Client: This site mixes exposed tyrosines and an isoleucine with charges of both signs, so a binder must cover greasy patches while suiting their polar neighbours. The target is a bacterial Inovirus Gp2 family protein: MLSLSGPYHNAYYLQRCQDTIDRALETHPRLMAVRIDLRFPSKELATDIKAISRFIDSLKAKLKANLKAKKKEAQGKRVHDTALFYIWVREYGEQSEQAHYHLVLMLNKDAFCSLGNYQASLTCNPRPSLSVMVRQAWCSALKLGDMENHVSLVHFPKNPWYWIRAEERNSVDYKGFLERVSYLAKDRTKAYSKAARSFGCSAGGKKQTESLMPDGQ

The starting minibinder is: GEEEEYEEKKAIILELIANTKHIGRVEFNAFKKNKPSKAKKKQYIKDAKEIYMDELSDFAKVYGIDPEKYKDLVEYARRELLDFVKELKRELQ

Computed backbone of the complex, before any changes:
Amino acid sequence: MLSLSGPYHNAYYLQRCQDTIDRALETHPRLMAVRIDLRFPSKELATDIKAISRFIDSLKAKLKANLKAKKKEAQGKRVHDTALFYIWVREYGEQSEQAHYHLVLMLNKDAFCSLGNYQASLTCNPRPSLSVMVRQAWCSALKLGDMENHVSLVHFPKNPWYWIRAEERNSVDYKGFLERVSYLAKDRTKAYSKAARSFGCSAGGKKQTESLMPDGQ
Amino acid sequence: GEEEEYEEKKAIILELIANTKHIGRVEFNAFKKNKPSKAKKKQYIKDAKEIYMDELSDFAKVYGIDPEKYKDLVEYARRELLDFVKELKRELQ
Repeated sequence: MLSLSGPYHNAYYLQRCQDTIDRALETHPRLMAVRIDLRFPSKELATDIKAISRFIDSLKAKLKANLKAKKKEAQGKRVHDTALFYIWVREYGEQSEQAHYHLVLMLNKDAFCSLGNYQASLTCNPRPSLSVMVRQAWCSALKLGDMENHVSLVHFPKNPWYWIRAEERNSVDYKGFLERVSYLAKDRTKAYSKAARSFGCSAGGKKQTESLMPDGQ
Repeated sequence: GEEEEYEEKKAIILELIANTKHIGRVEFNAFKKNKPSKAKKKQYIKDAKEIYMDELSDFAKVYGIDPEKYKDLVEYARRELLDFVKELKRELQ
């Protein structure tokens, strides 16, 4: 029996995933890809169908500020920039009446090689880690106050990131990453697929793939 | 041939309309159930319209449905989705 999405949508989602990964590798031959889950604190907030867009915008802004601060600290030495590539799936569970997002973010490995320290309370580093920026961006998207009361709304799965290289597209790591992304895109479990699934990713447009740092600075 | 290509593009567009309306209905029903304020209702309709139009554009692009070559199919889809948004708006009054 066909899924609620139908055959053209299943193929569409998979093609969008492959295209996004290809564009990311074309832009950054070495990627750091990370799986993130975003949750809502209430059924009411879970009905906000634009929260993911505000999250992406907030994260882009935080990454831009972070890289600008890195450039000042480098005192003229090269600082690697990054674009932000992403794939998200929104799932609404009919039984739970909750929605959540499964995301893959892909960044230049030379700019961010990991999620960094998960704890915002470490003050010896003046710039927040990637994991902290993700949590801050999600709280900002939901218009919530201090991040400390909402740490659980962002979940980092076990072994959440992959290092992907353009020249190693037949490696076990690359194939494992593709399988994980494909699993997210497929309509494959009954618990959540009976209600609704929607999908988004970085557009082929230039603004989402442009450098987050200004040239010549 | 050309007739087979057109019929395939039509089938693709019809699936887009059906799937978008299905997902939209489920999400709208959840939204309405939570008894949103007047301001949230207005924002939801604006957001839904934007999402459905973006989905049409992205879906057409992936399947090579050029809006100039297949103008009738794309305009049909656009009209169907905008009519759906109007239906949702009426249900919030």

Consultant: Every structure here is model-generated, and binding effects are predicted from those interfaces, not measured.

Client: Binder E27, in helix 1, touches target I49 and pairs with R90; binder D58, in helix 2, pairs with target R16. Would E27R with D58P bind any differently from the start?

Consultant: Yes, far more weakly in the prediction, with no reliable placement. Both acids go, and arginine probably repels R90 while proline strains the helix.

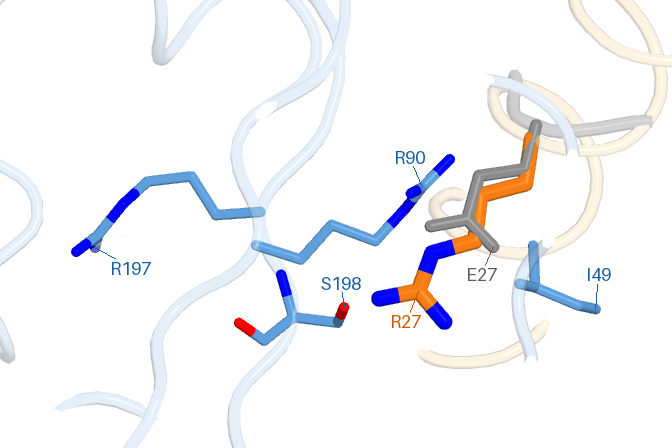
E27R overlaid on the earlier pose near target I49 and R90, with the old side chain gray, the new orange and target residues blue. Dashes in these pictures mark polar contacts in a single prediction; the text goes by what most predictions agree on, which may be fewer bonds.

Client: In helix 1, I12 touches target Y8, and F31 target T47. Would I12M with F31Y be a gain or a loss?

Consultant: A predicted loss. Both contacts persist, but binder E15 loses a hydrogen bond to target H9. Neither mutation can be singled out.

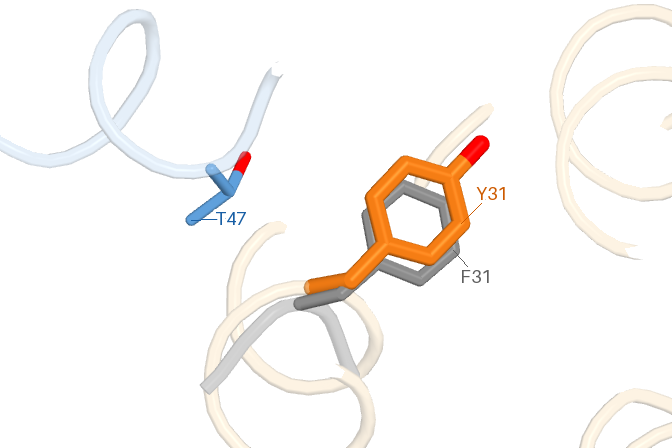
F31Y beside target T47.

Client: Binder V26 rests against target Y92 and A196, and binder E50 pairs with target K50. Is binding lost with V26H and E50W?

Consultant: Yes, predicted binding declines steeply, and no convincing complex forms. Polar histidine may suit that greasy patch poorly, and tryptophan cannot replace a salt bridge.

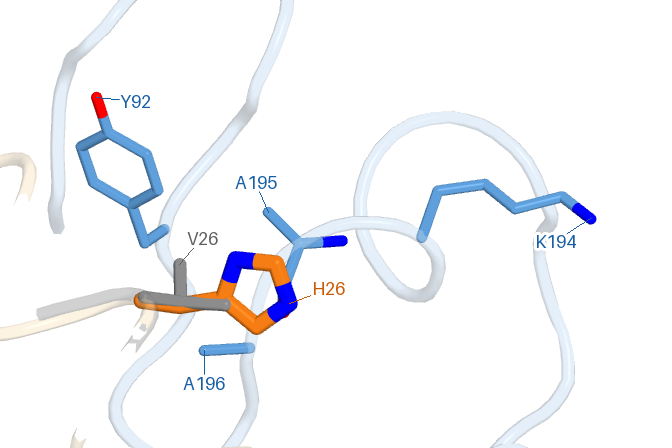
V26H overlaid on the earlier pose near target Y92 and A196.

Client: Binder N34 touches target E44, and binder I51 lies against target I49 and K50. Is N34Y with I51K tolerated without loss of affinity?

Consultant: No, modelled affinity drops sharply, leaving the placement uncertain. Plausibly, lysine spoils a hydrophobic contact and repels K50.

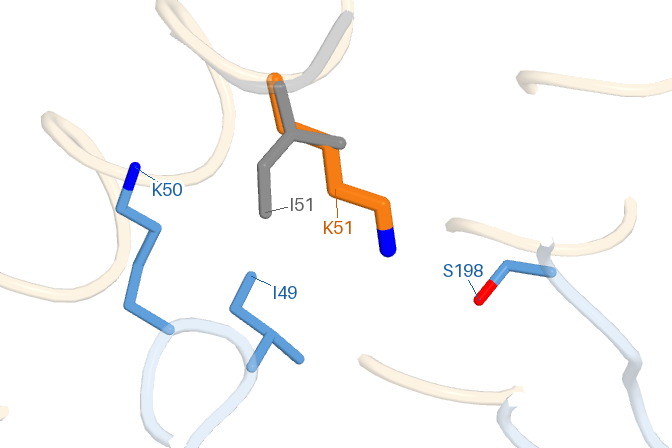
I51K overlaid on the earlier pose near target I49 and K50.

Client: Binder Y44 also leans on target I49. Y44V, with N34W beside target E44, would impair recognition. True?

Consultant: True, and severely, by prediction. W34 reaches target K43 and E44, but V44 makes no lasting contact. Uncovering I49 may be the cost.

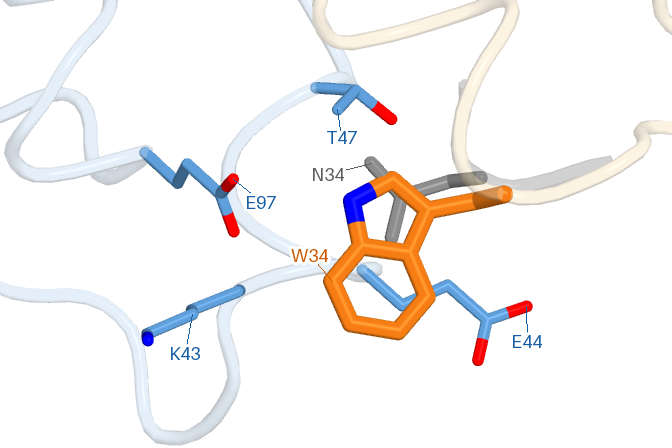
N34W near target K43 and E44.

Client: Would D58W alone, replacing the acid paired with target R16, bind differently from the running best?

Consultant: Yes, it is expected to bind far more weakly, with no dependable pose. The charge is gone, and the ring may be too bulky.

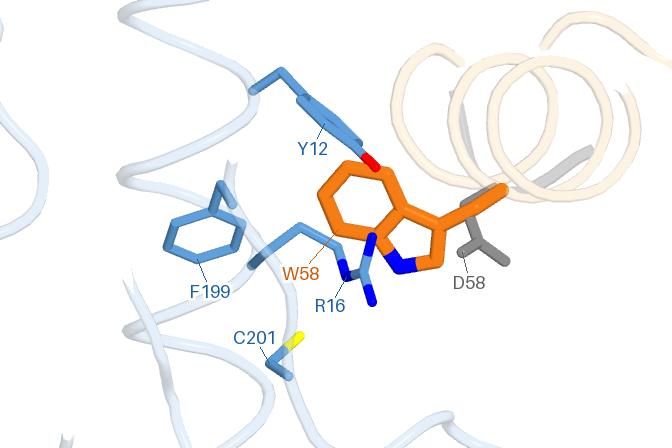
D58W overlaid on the earlier pose near target Y12 and R16.

Client: Would D58L, at that same salt bridge, be a gain or a loss?

Consultant: A computed loss, milder than with tryptophan. Leucine touches target R16 but cannot offset its charge, which probably matters. Binder E15 also drops a hydrogen bond to target H9.

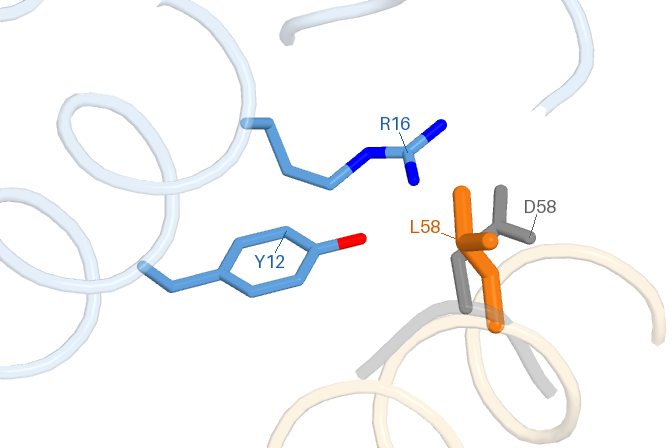
D58L beside target Y12 and R16.

Client: Binder A11 only grazes target Y8, as binder E55 does target H9, Y12 and F199. Is binding lost with A11V and E55V?

Consultant: Yes, predicted binding falls heavily, with no settled pose. Such light contacts don't explain it, though valine is a poor helix former.

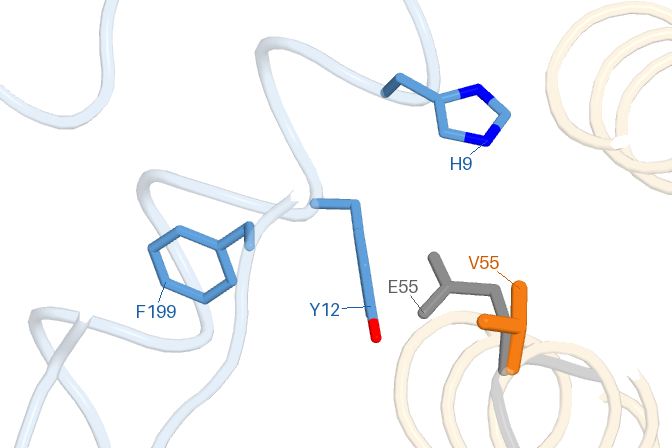
E55V overlaid on the earlier pose near target H9, Y12 and F199.

Client: Binder V62 meets target Y12, Q15 and R16. Is V62I tolerated alongside V26F, at the contact with target Y92 and A196?

Consultant: No, predicted affinity is lost. F26 adds target A195, but I62 loses steady contact and binder E15 stops packing against target H9. Position 62 may need valine's particular shape.

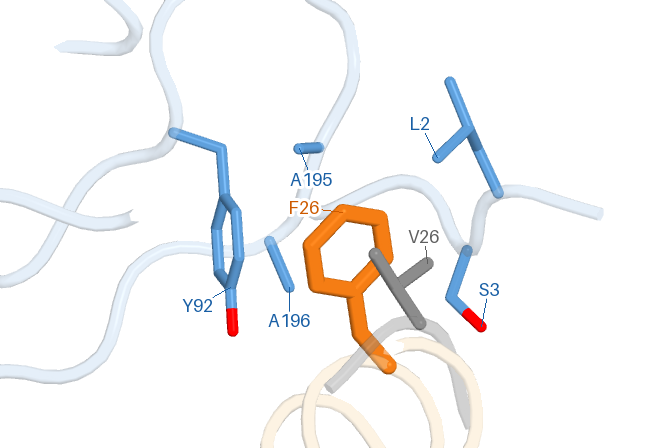
V26F near target Y92, A195 and A196.

Client: D58E, lengthening the acid paired with target R16, would impair recognition. True?

Consultant: Not true; predicted recognition stays steady, and the start remains the running best. E58 touches R16 without the salt bridge, and binder V26 leaves target Y92. Nearby negative charge may matter more than exact pairing.

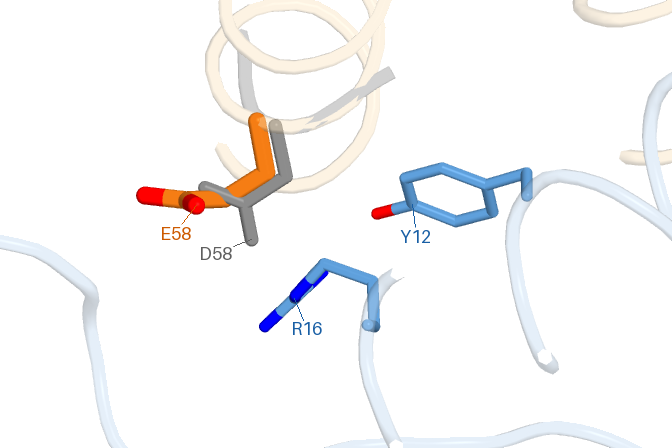
D58E beside target Y12 and R16.

Client: In helix 1, I23 just brushes target Y13, A196, R197 and S198. Would the I23W mutant bind any differently?

Consultant: Yes, far more weakly as modelled, with no trustworthy placement. There is probably too little room for tryptophan.

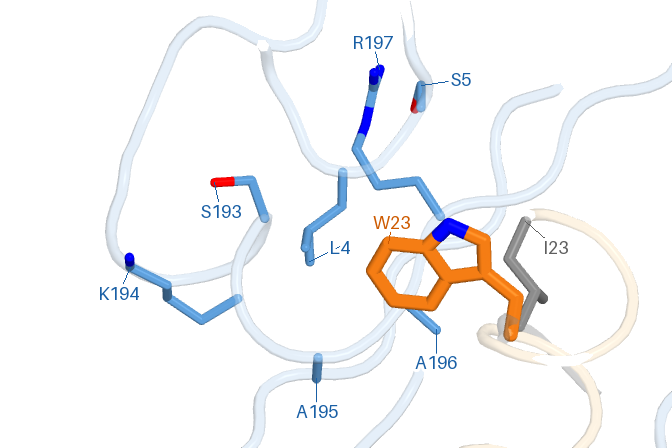
I23W overlaid on the earlier pose near target A196 and R197.

Client: Binder I12 sits against target Y8, and binder L16 skims target H9. Would I12F with L16H be a gain or a loss?

Consultant: A predicted loss. Both new residues only graze Y8, and binder E15 loses its hydrogen bonds to the backbone of Y8 and H9, suggesting that helix 1 sits less snugly.

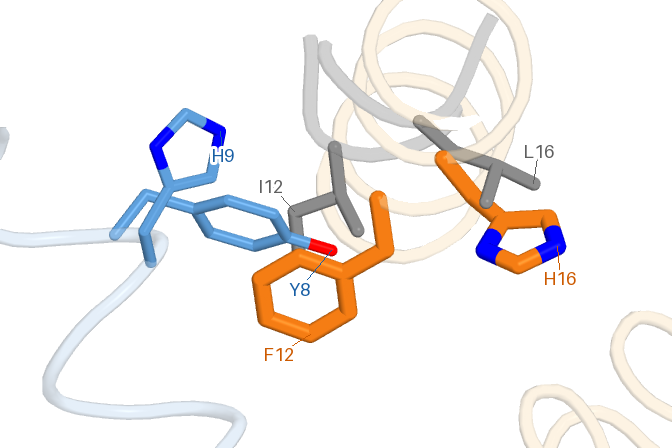
I12F and L16H near target Y8 and H9.

Client: In helix 2, Y63 lies against target Y8 and Y12 and hydrogen-bonds to their backbone. Is binding lost with Y63M?

Consultant: No, a large gain is predicted, and this mutant becomes the running best. M63 still touches both tyrosines, without hydrogen bonds, while binder A11 and L16 settle against target Y8 and H9 respectively. Flexible methionine probably lets helix 1 fit closer.

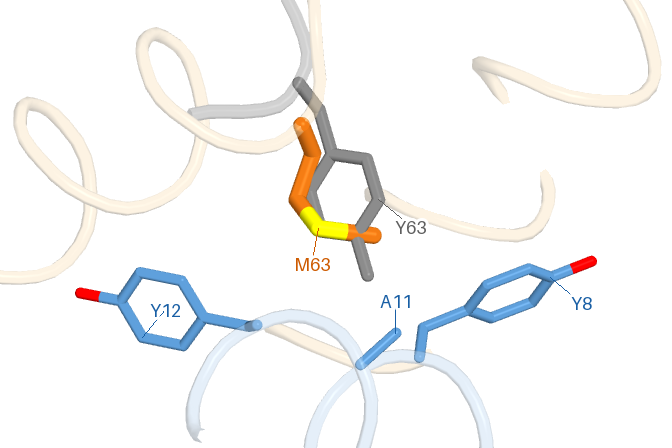
Y63M near target Y8 and Y12.

Client: With M63 kept, is N34V, at the contact with target E44, tolerated together with Y44W, at the contact with target I49?

Consultant: Yes, and predicted affinity even improves, so both join the running best. V34 touches target E44 and T47; W44 keeps I49 and hydrogen-bonds to the T47 backbone. Together these apparently outweigh binder K40 losing its salt bridge to target E44, and binder D47 nearing the like-charged target D48.

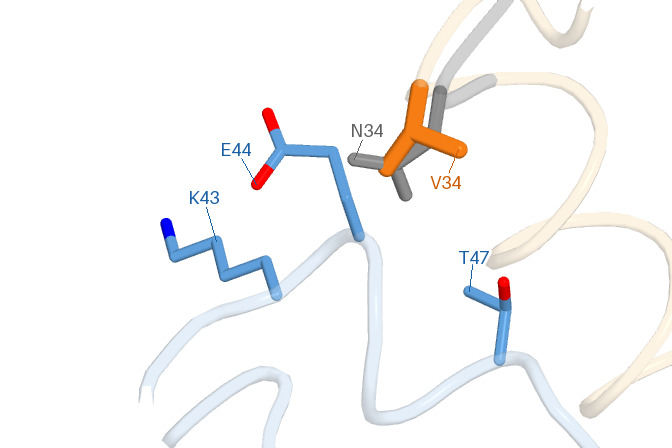
N34V near target E44 and T47.

Client: Binder I23 now rests on target A196, and binder F59 on target H9 and Y12. I23L with F59T would impair recognition. True?

Consultant: True, the predicted impairment is large. L23 adds target R197 and S198, and T59 hydrogen-bonds to Y12 but leaves H9. Binder E15 loses its bonds to the target backbone, so the phenyl ring may support that region.

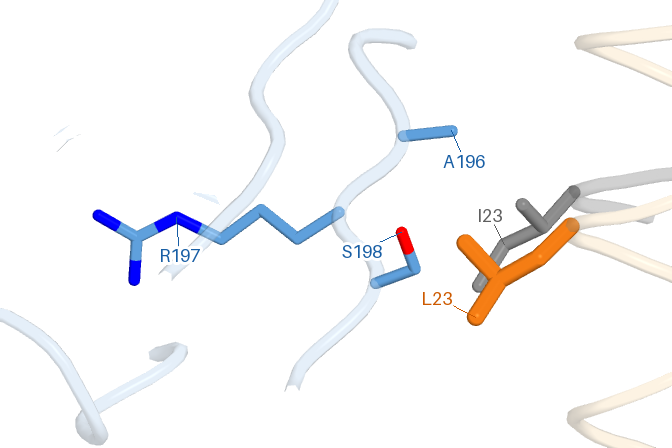
I23L near target A196, R197 and S198.

Client: Binder A30 touches target Y92, and binder E50 pairs with target K50. Would A30V with E50K bind differently from the running best?

Consultant: Yes, far more weakly, by prediction. V30 keeps Y92, but the salt bridge goes, as do hydrogen bonds from binder E15 and N19 to target H9 and S5. Repulsion between the lysines is a likely cause.

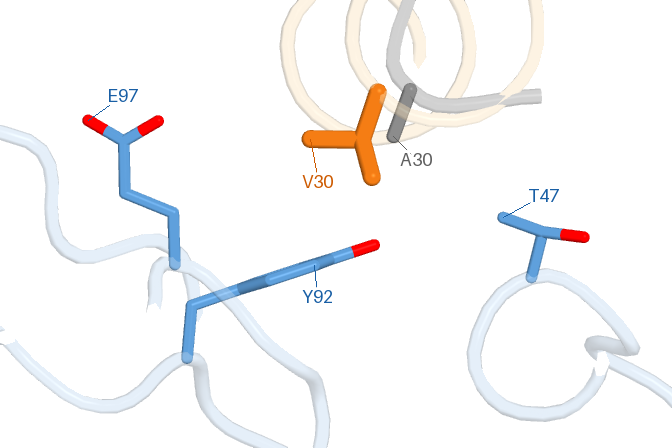
A30V near target T47, Y92 and E97.

Client: Binder F31 lies against target T47. Would F31L be a gain or a loss?

Consultant: Neither one, as computed, so F31 stays. Leucine scarcely reaches T47, suggesting that this contact contributes little.

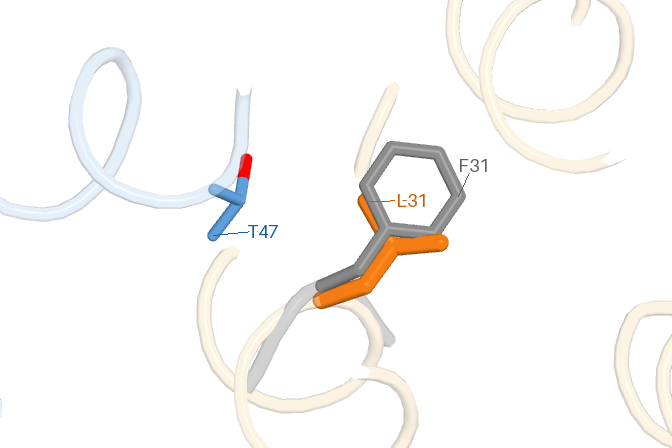
F31L beside target T47.

Client: Which design is best overall?

Consultant: The one carrying N34V, Y44W and Y63M, predicted to bind far better than the start: GEEEEYEEKKAIILELIANTKHIGRVEFNAFKKVKPSKAKKKQWIKDAKEIYMDELSDFAKVMGIDPEKYKDLVEYARRELLDFVKELKRELQ

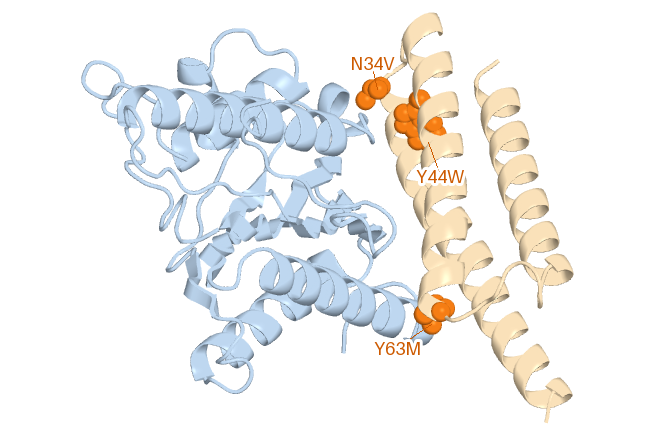
The final complex, with the target pale blue, the binder pale orange and side chains that differ from the start as orange spheres.

Client: What does this target want from a binder?

Consultant: The predictions favor close hydrophobic packing around target Y8, H9 and Y12, from binder I12, F59, V62 and a flexible M63, with binder E15 hydrogen-bonding to the target backbone. Target I49 suits binder W44 and I51, with V34 nearby, while target Y92 and A196 suit the binder's modestly sized I23, V26 and A30. Binder acids at 27, 50 and 58 face target R90, K50 and R16, and either acid serves at 58.

The predictions disfavor tryptophan at binder position 23 and losing the acid at 58. They also argue against positive charge at 27, 50 or 51 and small side chains at 44 or 59, though those warnings rest on paired mutations.